Changing a minibinder against a Blastomonas TetR-family protein

The target is the transcriptional regulator TetR C-terminal Proteobacteria type domain-containing protein from unclassified Blastomonas.

Target sequence: MMETRCASMMEPLSDISADSDPPRGILTKFAHAFVDALSEPEVLGLQRVASAEGFRNPEIADIFFSCGHDTAYDHLANYLVTISDPSIDLATLRRWSIVFYAMIQGDAVARLVVGAAPVSKTEIDAYIDLAVGWLLDRASIPDGVVT

Starting binder sequence: MRRRERRRRAAAEALGAFIANNKAGVKALEDNPDDPDSNPYALAYLMQLDYALGAFEEDFKENDGDPEIVKEIQEFRRLVRALLRRIRRRRRRQ

A model of the two together, with the target as the first chain:
Amino acid sequence: MMETRCASMMEPLSDISADSDPPRGILTKFAHAFVDALSEPEVLGLQRVASAEGFRNPEIADIFFSCGHDTAYDHLANYLVTISDPSIDLATLRRWSIVFYAMIQGDAVARLVVGAAPVSKTEIDAYIDLAVGWLLDRASIPDGVVT
Amino acid sequence: MRRRERRRRAAAEALGAFIANNKAGVKALEDNPDDPDSNPYALAYLMQLDYALGAFEEDFKENDGDPEIVKEIQEFRRLVRALLRRIRRRRRRQ
């Protein structure tokens, strides 16, 4: 059940990589799909259950976390391979994908833990803009739209 | 060299934003680390943050990063790791 829910959480990401839009648009879509997936009530519920059981067995928490996030990292890294300098290896692109999603997530989880107001849409959009700009620059992908 | 300088500036800006965006959250967890039942996500969050900081550290070291920035990453990472250890020790006692 947990593995099945992890896979479905990241399912929308697989469709994005087939899109022919310019890289800035594609990366923005990856960012929004990630935020949407993590905001699903079922996904949040699974995170709470995995965290509660991971209290007694950290391996369970690690598996749940790795299952969903690893899929997101792999999908984005595989897309980046198709548009990046061929000299940049997949492992490097995957590390940059981890950073990309961490920038988008910000302190959203910490706010949940302490019962603070959730990250606003305005804040999420700003995180996305910064992360997309950074990744395009870091991977030497053209900054402007070129067709 | 303007292209290389721009990349270095962008990377430093991204790190600064990343650390700033997570400082308040880490501080809040630090101030209230004693109730593991009220913090069901703390372990996962801090593990992911440590992983991301490691990726930043590696990236800056490989790309001729400013040594002071690498030191800043390492300092924040030490705080995160110290908090991880406190939470794990507490959970083992229960």
């Amino acid at each position: 059940m947990m593995e099945t829910r992890c896979a479905s959480m990241m399912e929308p990401l697989s469709d994005i990589s087939a899109d022919s839009d310019p890289p800035r648009g594609i990366l923005t879509k990856f960012a929004h799909a990630f935020v949407d997936a993590l905001s699903e009530p079922e996904v949040l519920g699974l995170q709470r259950v995995a965290s509660a059981e991971g209290f007694r067995n950290p391996e369970i928490a690690d598996i749940f976390f790795s299952c969903g996030h690893d899929t997101a990292y792999d999908h984005l890294a595989n897309y980046l391979v198709t548009i990046s300098d061929p000299s940049i290896d997949l492992a490097t692109l995957r590390r940059w994908s981890i950073v990309f999603y961490a920038m988008i997530q910000g302190d959203a989880v910490a706010r949940l833990v302490v019962g603070a107001a959730p990250v606003s849409k305005t804040e999420i959009d700003a995180y996305i803009d910064l992360a997309v700009g950074w990744l395009l620059d870091r991977a030497s992908i053209p900054d402007g739209v070129v067709t | 060299m303007r292209r290389r300088e721009r990349r270095r500036r962008a990377a430093a800006e991204a790190l600064g934003a990343f650390i700033a965006n997570n400082k308040a959250g880490v501080k809040a967890l630090e101030d209230n680390p004693d109730d593991p039942d009220s913090n069901p996500y703390a372990l996962a969050y801090l593990m992911q943050l440590d992983y991301a900081l490691g990726a930043f550290e590696e990236d800056f070291k490989e790309n001729d990063g400013d040594p002071e920035i690498v030191k800043e990453i390492q300092e924040f990472r030490r705080l995160v790791r110290a908090l991880l250890r406190r939470i794990r020790r507490r959970r083992r006692r229960q």

All structures and binding effects here are computed rather than measured, and they may be mistaken.

The starting binder is the first template, meaning the best design so far, and the first trial gives it E58D and Q94A. E58, in the binder's second helix, forms a salt bridge with target R95, while Q94, at the chain's end, has no lasting contact. Is predicted binding diminished in this variant?

No, it is about the same, and the template stays. D58 still rests against R95 but loses the salt bridge, as a shorter acid might, and A94 makes no contact. That bridge appears dispensable.

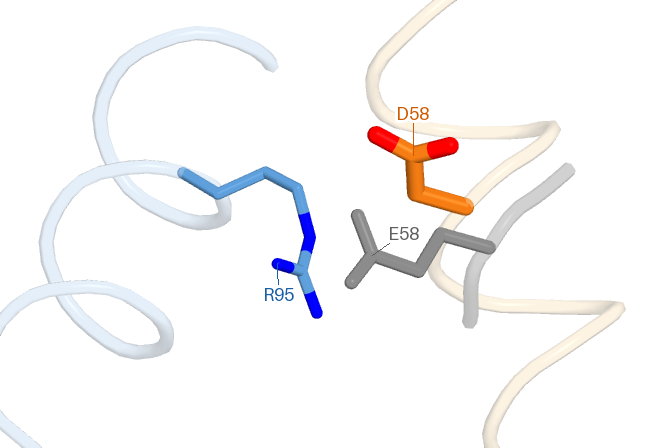
E58D beside target R95, with the old side chain in gray, the new one in orange and target residues in blue. Dashes in these pictures mark polar contacts in a single prediction; the text goes by what most predictions agree on, which may be fewer bonds.

The next trial pairs F18L with A52P. F18, in the binder's first helix, lies against target A102 and M103, and binder A52, in the second, grazes target I98, V99 and A102. I'm curious: do these changes leave the target bound more firmly in the model?

No, less firmly, so both are dropped. The variant has no reliable bound arrangement. Leucine may cover the nonpolar patch less well than a ring, and proline tends to disrupt a helix, so either could be responsible.

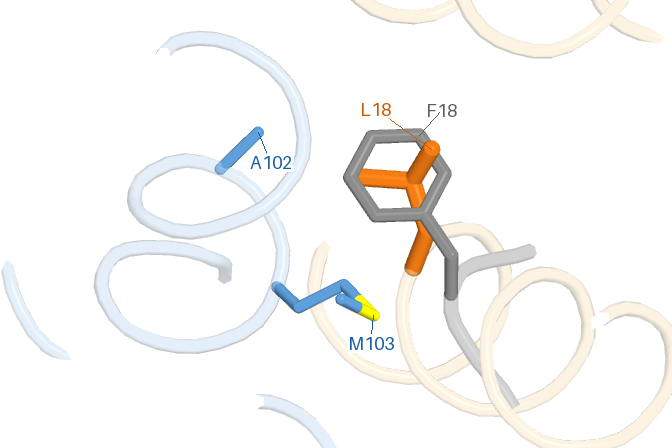
F18L with target A102 and M103.

In the binder's second helix, A42 brushes target V113 and N63 hydrogen-bonds to target R138. Do A42E and N63I together strengthen predicted binding?

No, binding is predicted to weaken, and the template stays. The model cannot place this variant with confidence. Glutamate puts a charge beside a nonpolar valine, and isoleucine cannot hydrogen-bond to arginine; both are plausible costs.

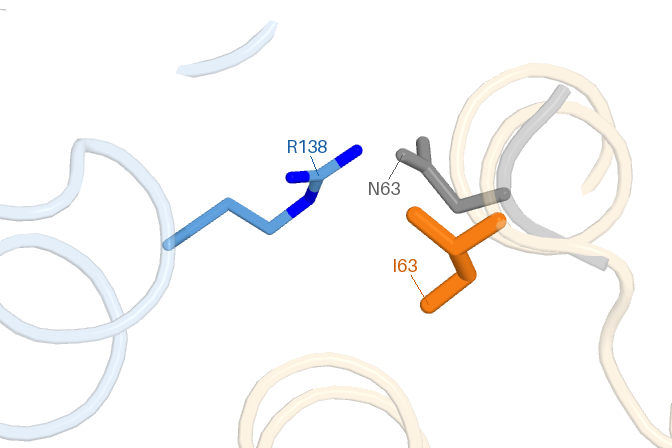
N63I with target R138, the variant overlaid on the earlier design's pose.

Binder A11, in the first helix, lightly touches target W134, and binder Q48, in the second, sits against target F65. What is the expected binding outcome of A11M with Q48L?

Probably diminished binding, and neither change is kept. No dependable complex emerges. Methionine may crowd W134, or position 48 may need its polar amide, but the trial cannot separate these explanations.

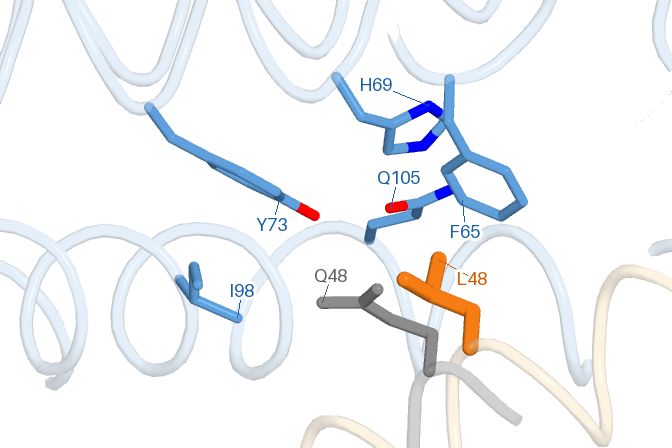
Q48L with target F65, H69, Y73, I98 and Q105.

Binder L29, in the first helix, contacts target V113. Binder Y41, early in the second, lies against target Q47, R48, V109 and V113 and hydrogen-bonds to R48 and the backbone of L44. Suppose L29E and Y41L were present. Would the model rate this a poorer binder?

Yes, a poorer one, with no trustworthy pose, so the template stands. L29E brings a charge to a nonpolar contact, and Y41L removes a ring and its hydrogen bonds. How much each matters is unclear.

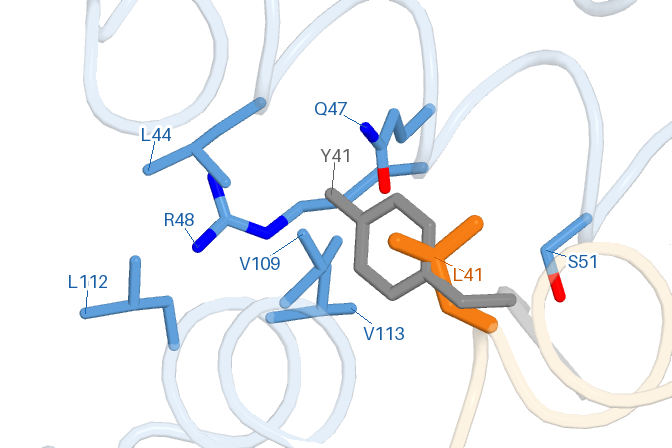
Y41L with target L44, Q47, R48, S51, V109, L112 and V113.

Another trial changes the same tyrosine by Y41M and adds S38N, in a binder loop where the serine just reaches target V113. Is predicted binding diminished in this variant?

No, it is enhanced, and this becomes the template. M41 fits against target Q47, R48 and V109 without the hydrogen bonds, while N38 has no persistent contact. Those bonds are evidently not essential. A flexible, unbranched side chain may fit here better than tyrosine or leucine, although N38 could contribute by shaping the loop.

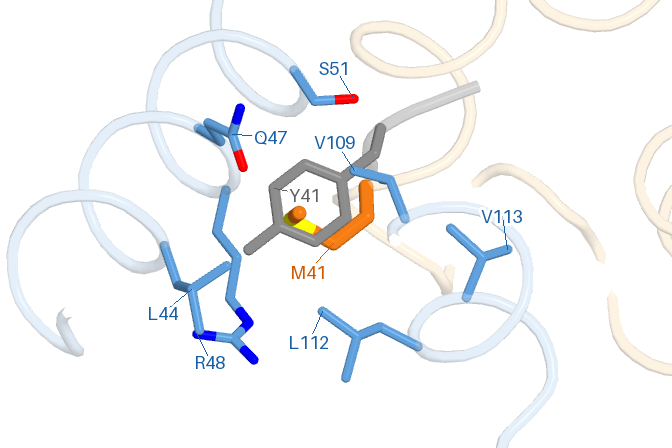
Y41M with target L44, Q47, R48, S51, V109, L112 and V113.

Late in the second helix, binder D59 hydrogen-bonds to target W96 and forms a salt bridge with target R138, which binder N63 also hydrogen-bonds. Do D59T and N63D leave the target held more firmly, by prediction, than the template does?

Yes, more firmly, and both are carried forward. T59 hydrogen-bonds to target R95 and nestles against W96 and W134, while D63 takes over the salt bridge to R138. Elsewhere, binder N21 gains a hydrogen bond to target Y127. The pair probably works by placing a partly nonpolar residue beside the tryptophans while keeping an acid near the arginine.

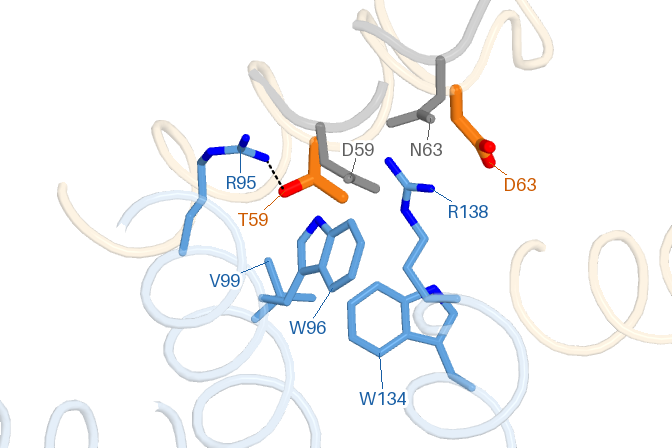
D59T and N63D with target R95, W96, V99, W134 and R138.

In the same helix, binder A44 skims target S51, and binder E62 forms a salt bridge with target R95. Do A44R and E62V strengthen the modelled binding?

No, it gets weaker, and the template stays. R44 reaches target F65, but V62 loses hold of the target. Other contacts shift: binder P40 trades target A52 for F55, M41 meets S51, and D64 pairs with R138. The bulky arginine may displace the binder, or the lost bridge may matter.

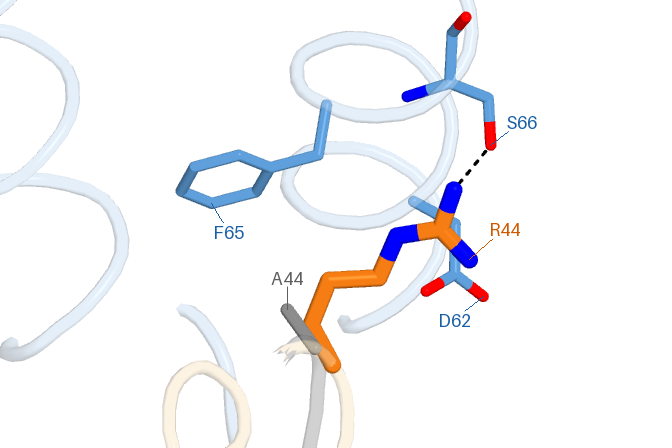
A44R with target D62, F65 and S66, the old binder overlaid on the new pose.

In the template, binder M41 rests on target Q47 and R48, and binder Q48 hydrogen-bonds to target Q105. What is the expected binding outcome of M41Y with Q48Y?

Probably diminished binding, so both are discarded. Y41 contacts only R48, and Y48 lies against F65 without the hydrogen bond. Binder N21 gains target D107, while N32 loses V114. The result fits a preference for methionine at 41 and glutamine at 48, without isolating either.

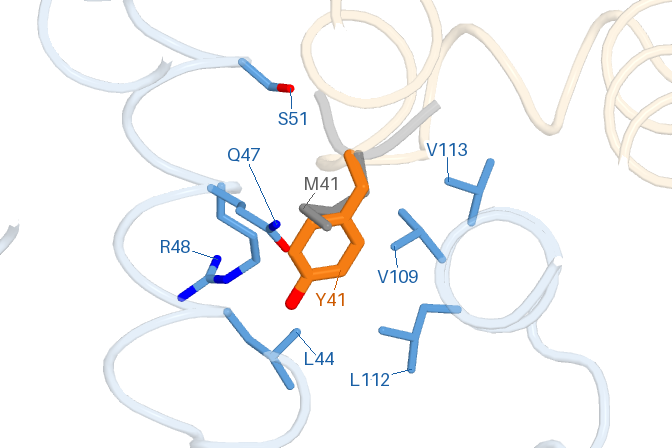
M41Y with target L44, Q47, R48, S51, V109, L112 and V113.

Binder A42 now sits against target V113, and binder F60, also in the second helix, grazes target W134. Suppose A42T and F60Y were present. Would this be a poorer binder in the prediction?

Yes, a poorer one, and the template is retained. T42 makes only slight contact with V113, and Y60 makes no regular contact. Each change adds a hydroxyl beside a nonpolar surface, which may be unfavorable, and threonine also suits helices less well than alanine.

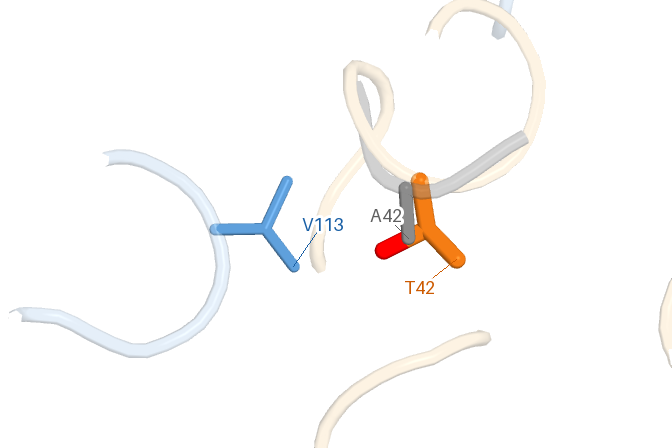
A42T with target V113.

In the binder's first helix, R4 has no consistent target contact and A28 touches target V114. Is predicted binding diminished in the R4K, A28P variant?

Yes, diminished, and neither change is kept. K4 remains uninvolved and P28 still touches V114, but binder L29 loses V113 and N32 loses V114. Proline may distort this end of the helix and move its neighbors away.

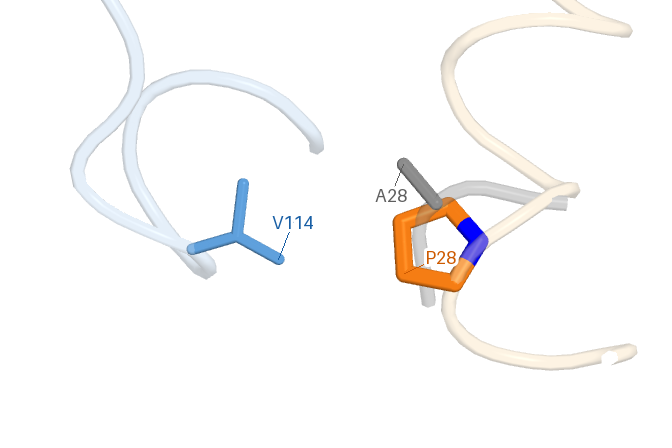
A28P with target V114.

Binder N21, in the first helix, hydrogen-bonds to target Y127, and binder Y45, in the second, covers target V109 and A110. Do N21G and Y45E leave the target bound more firmly in the model?

No, far less firmly, and the template stays. G21 only brushes target D107, and E45 only brushes A110. Binder A17 meets Y127, but N32 loses V114. The large drop could reflect both changes: glycine gives up the hydrogen bond and loosens the helix, while glutamate replaces a broad ring with a charge near nonpolar residues and the acidic D107.

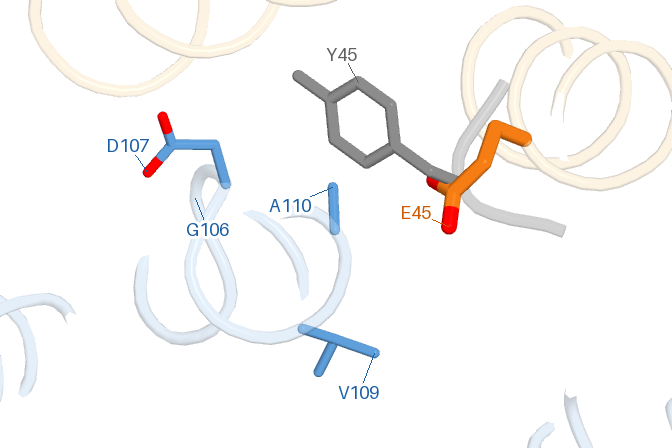
Y45E with target G106, D107, V109 and A110.

Binder A28 and A42 rest on target V114 and V113, respectively. Do A28I and A42W strengthen predicted binding?

No, it weakens, and both alanines stay. I28 touches V114 and W42 touches both valines, while binder N21 gains target D107 and N22 hydrogen-bonds to the backbone of G106. However, L29 loses V113 and N32 loses V114. The larger side chains may prop the surfaces apart, which would fit the poorer showing of every variant that replaces either alanine.

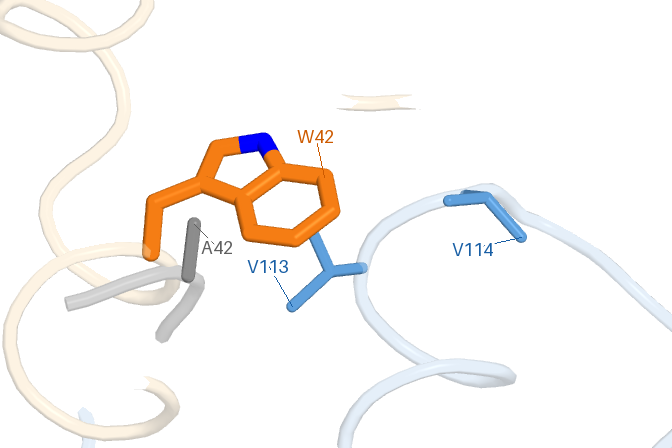
A42W with target V113 and V114.

Binder L15, in the first helix, lightly contacts target M103, and binder A52 lightly contacts target I98 and A102. What is the expected binding outcome of L15V with A52D?

Probably improved binding, and this becomes the template. V15 has no sustained contact, while D52 presses against A102. Elsewhere, binder R6 forms a salt bridge with target D137, Q48 hydrogen-bonds to Y73, and F60 settles against W134. An acid beside a nonpolar patch is an unexpected gain that its own contacts do not explain. The pair may subtly reseat the helices.

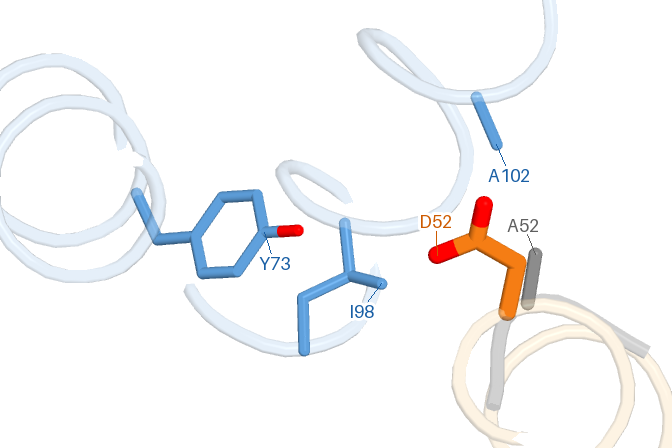
A52D with target Y73, I98 and A102.

Binder E62 now forms salt bridges with target R95 and R138, and binder R91, in the third helix, leans on target F55. Suppose E62Q and R91K were present. Would the model make this a poorer binder?

No, about as good as before, and the template stays. K91 keeps the F55 contact, but Q62 has no stable partner and T59 loses its hydrogen bond to R95. The bridges from position 62 thus seem expendable, which suggests that their loss alone may not explain the earlier A44R, E62V result.

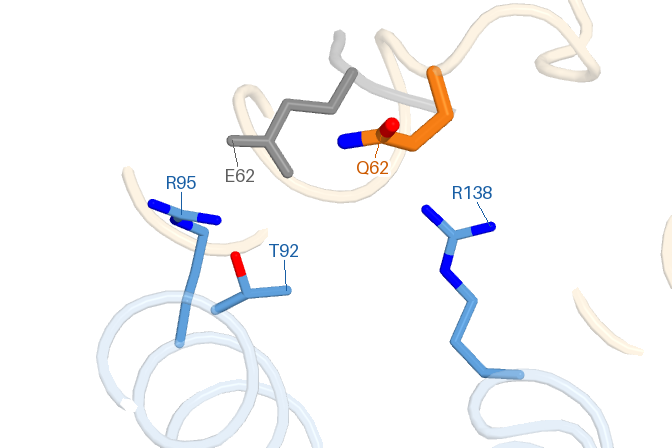
E62Q with target T92, R95 and R138.

The best design overall carries L15V, S38N, Y41M, A52D, D59T and N63D. It is predicted to bind far better than the starting binder, and its interface is modelled with confidence.

Final binder sequence: MRRRERRRRAAAEAVGAFIANNKAGVKALEDNPDDPDNNPMALAYLMQLDYDLGAFEETFKEDDGDPEIVKEIQEFRRLVRALLRRIRRRRRRQ

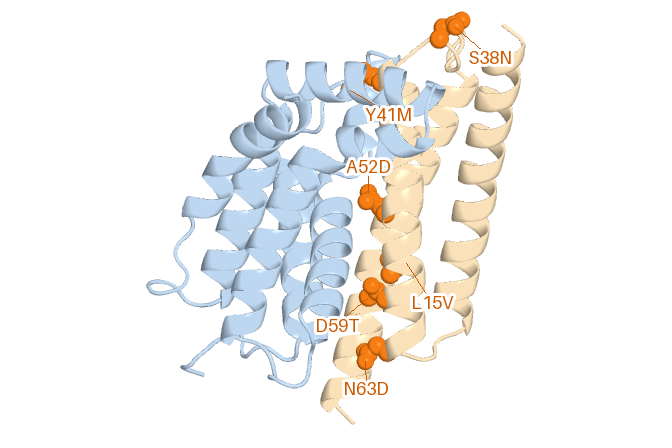
The final complex, with the target in pale blue, the binder in pale orange and side chains that differ from the start as orange spheres.

The predictions favor a largely nonpolar interface with selected polar partners, though paired changes leave each position's share uncertain. Binder F18, F56 and F60 cover the target surface formed by V99, A102, M103 and W134. Y45 lays a ring over target V109 and A110, beside L29 and the small A28 and A42 at target V113 and V114. Flexible methionine at 41 suits target Q47 and R48, and amides at 21 and 48 suit Y127 and Y73. Threonine at 59 fits beside the target's tryptophans, with an acid at 63 for R138. Aspartate at 52 is favored together with valine at 15, whereas the salt bridges from 58 and 62 look optional.

The predictions disfavor variants with proline or glycine in the contacting helices, extra bulk at 28, 42 or 44, or glutamate at 29, 42 or 45, where the binder faces the target's V109 to V114 patch.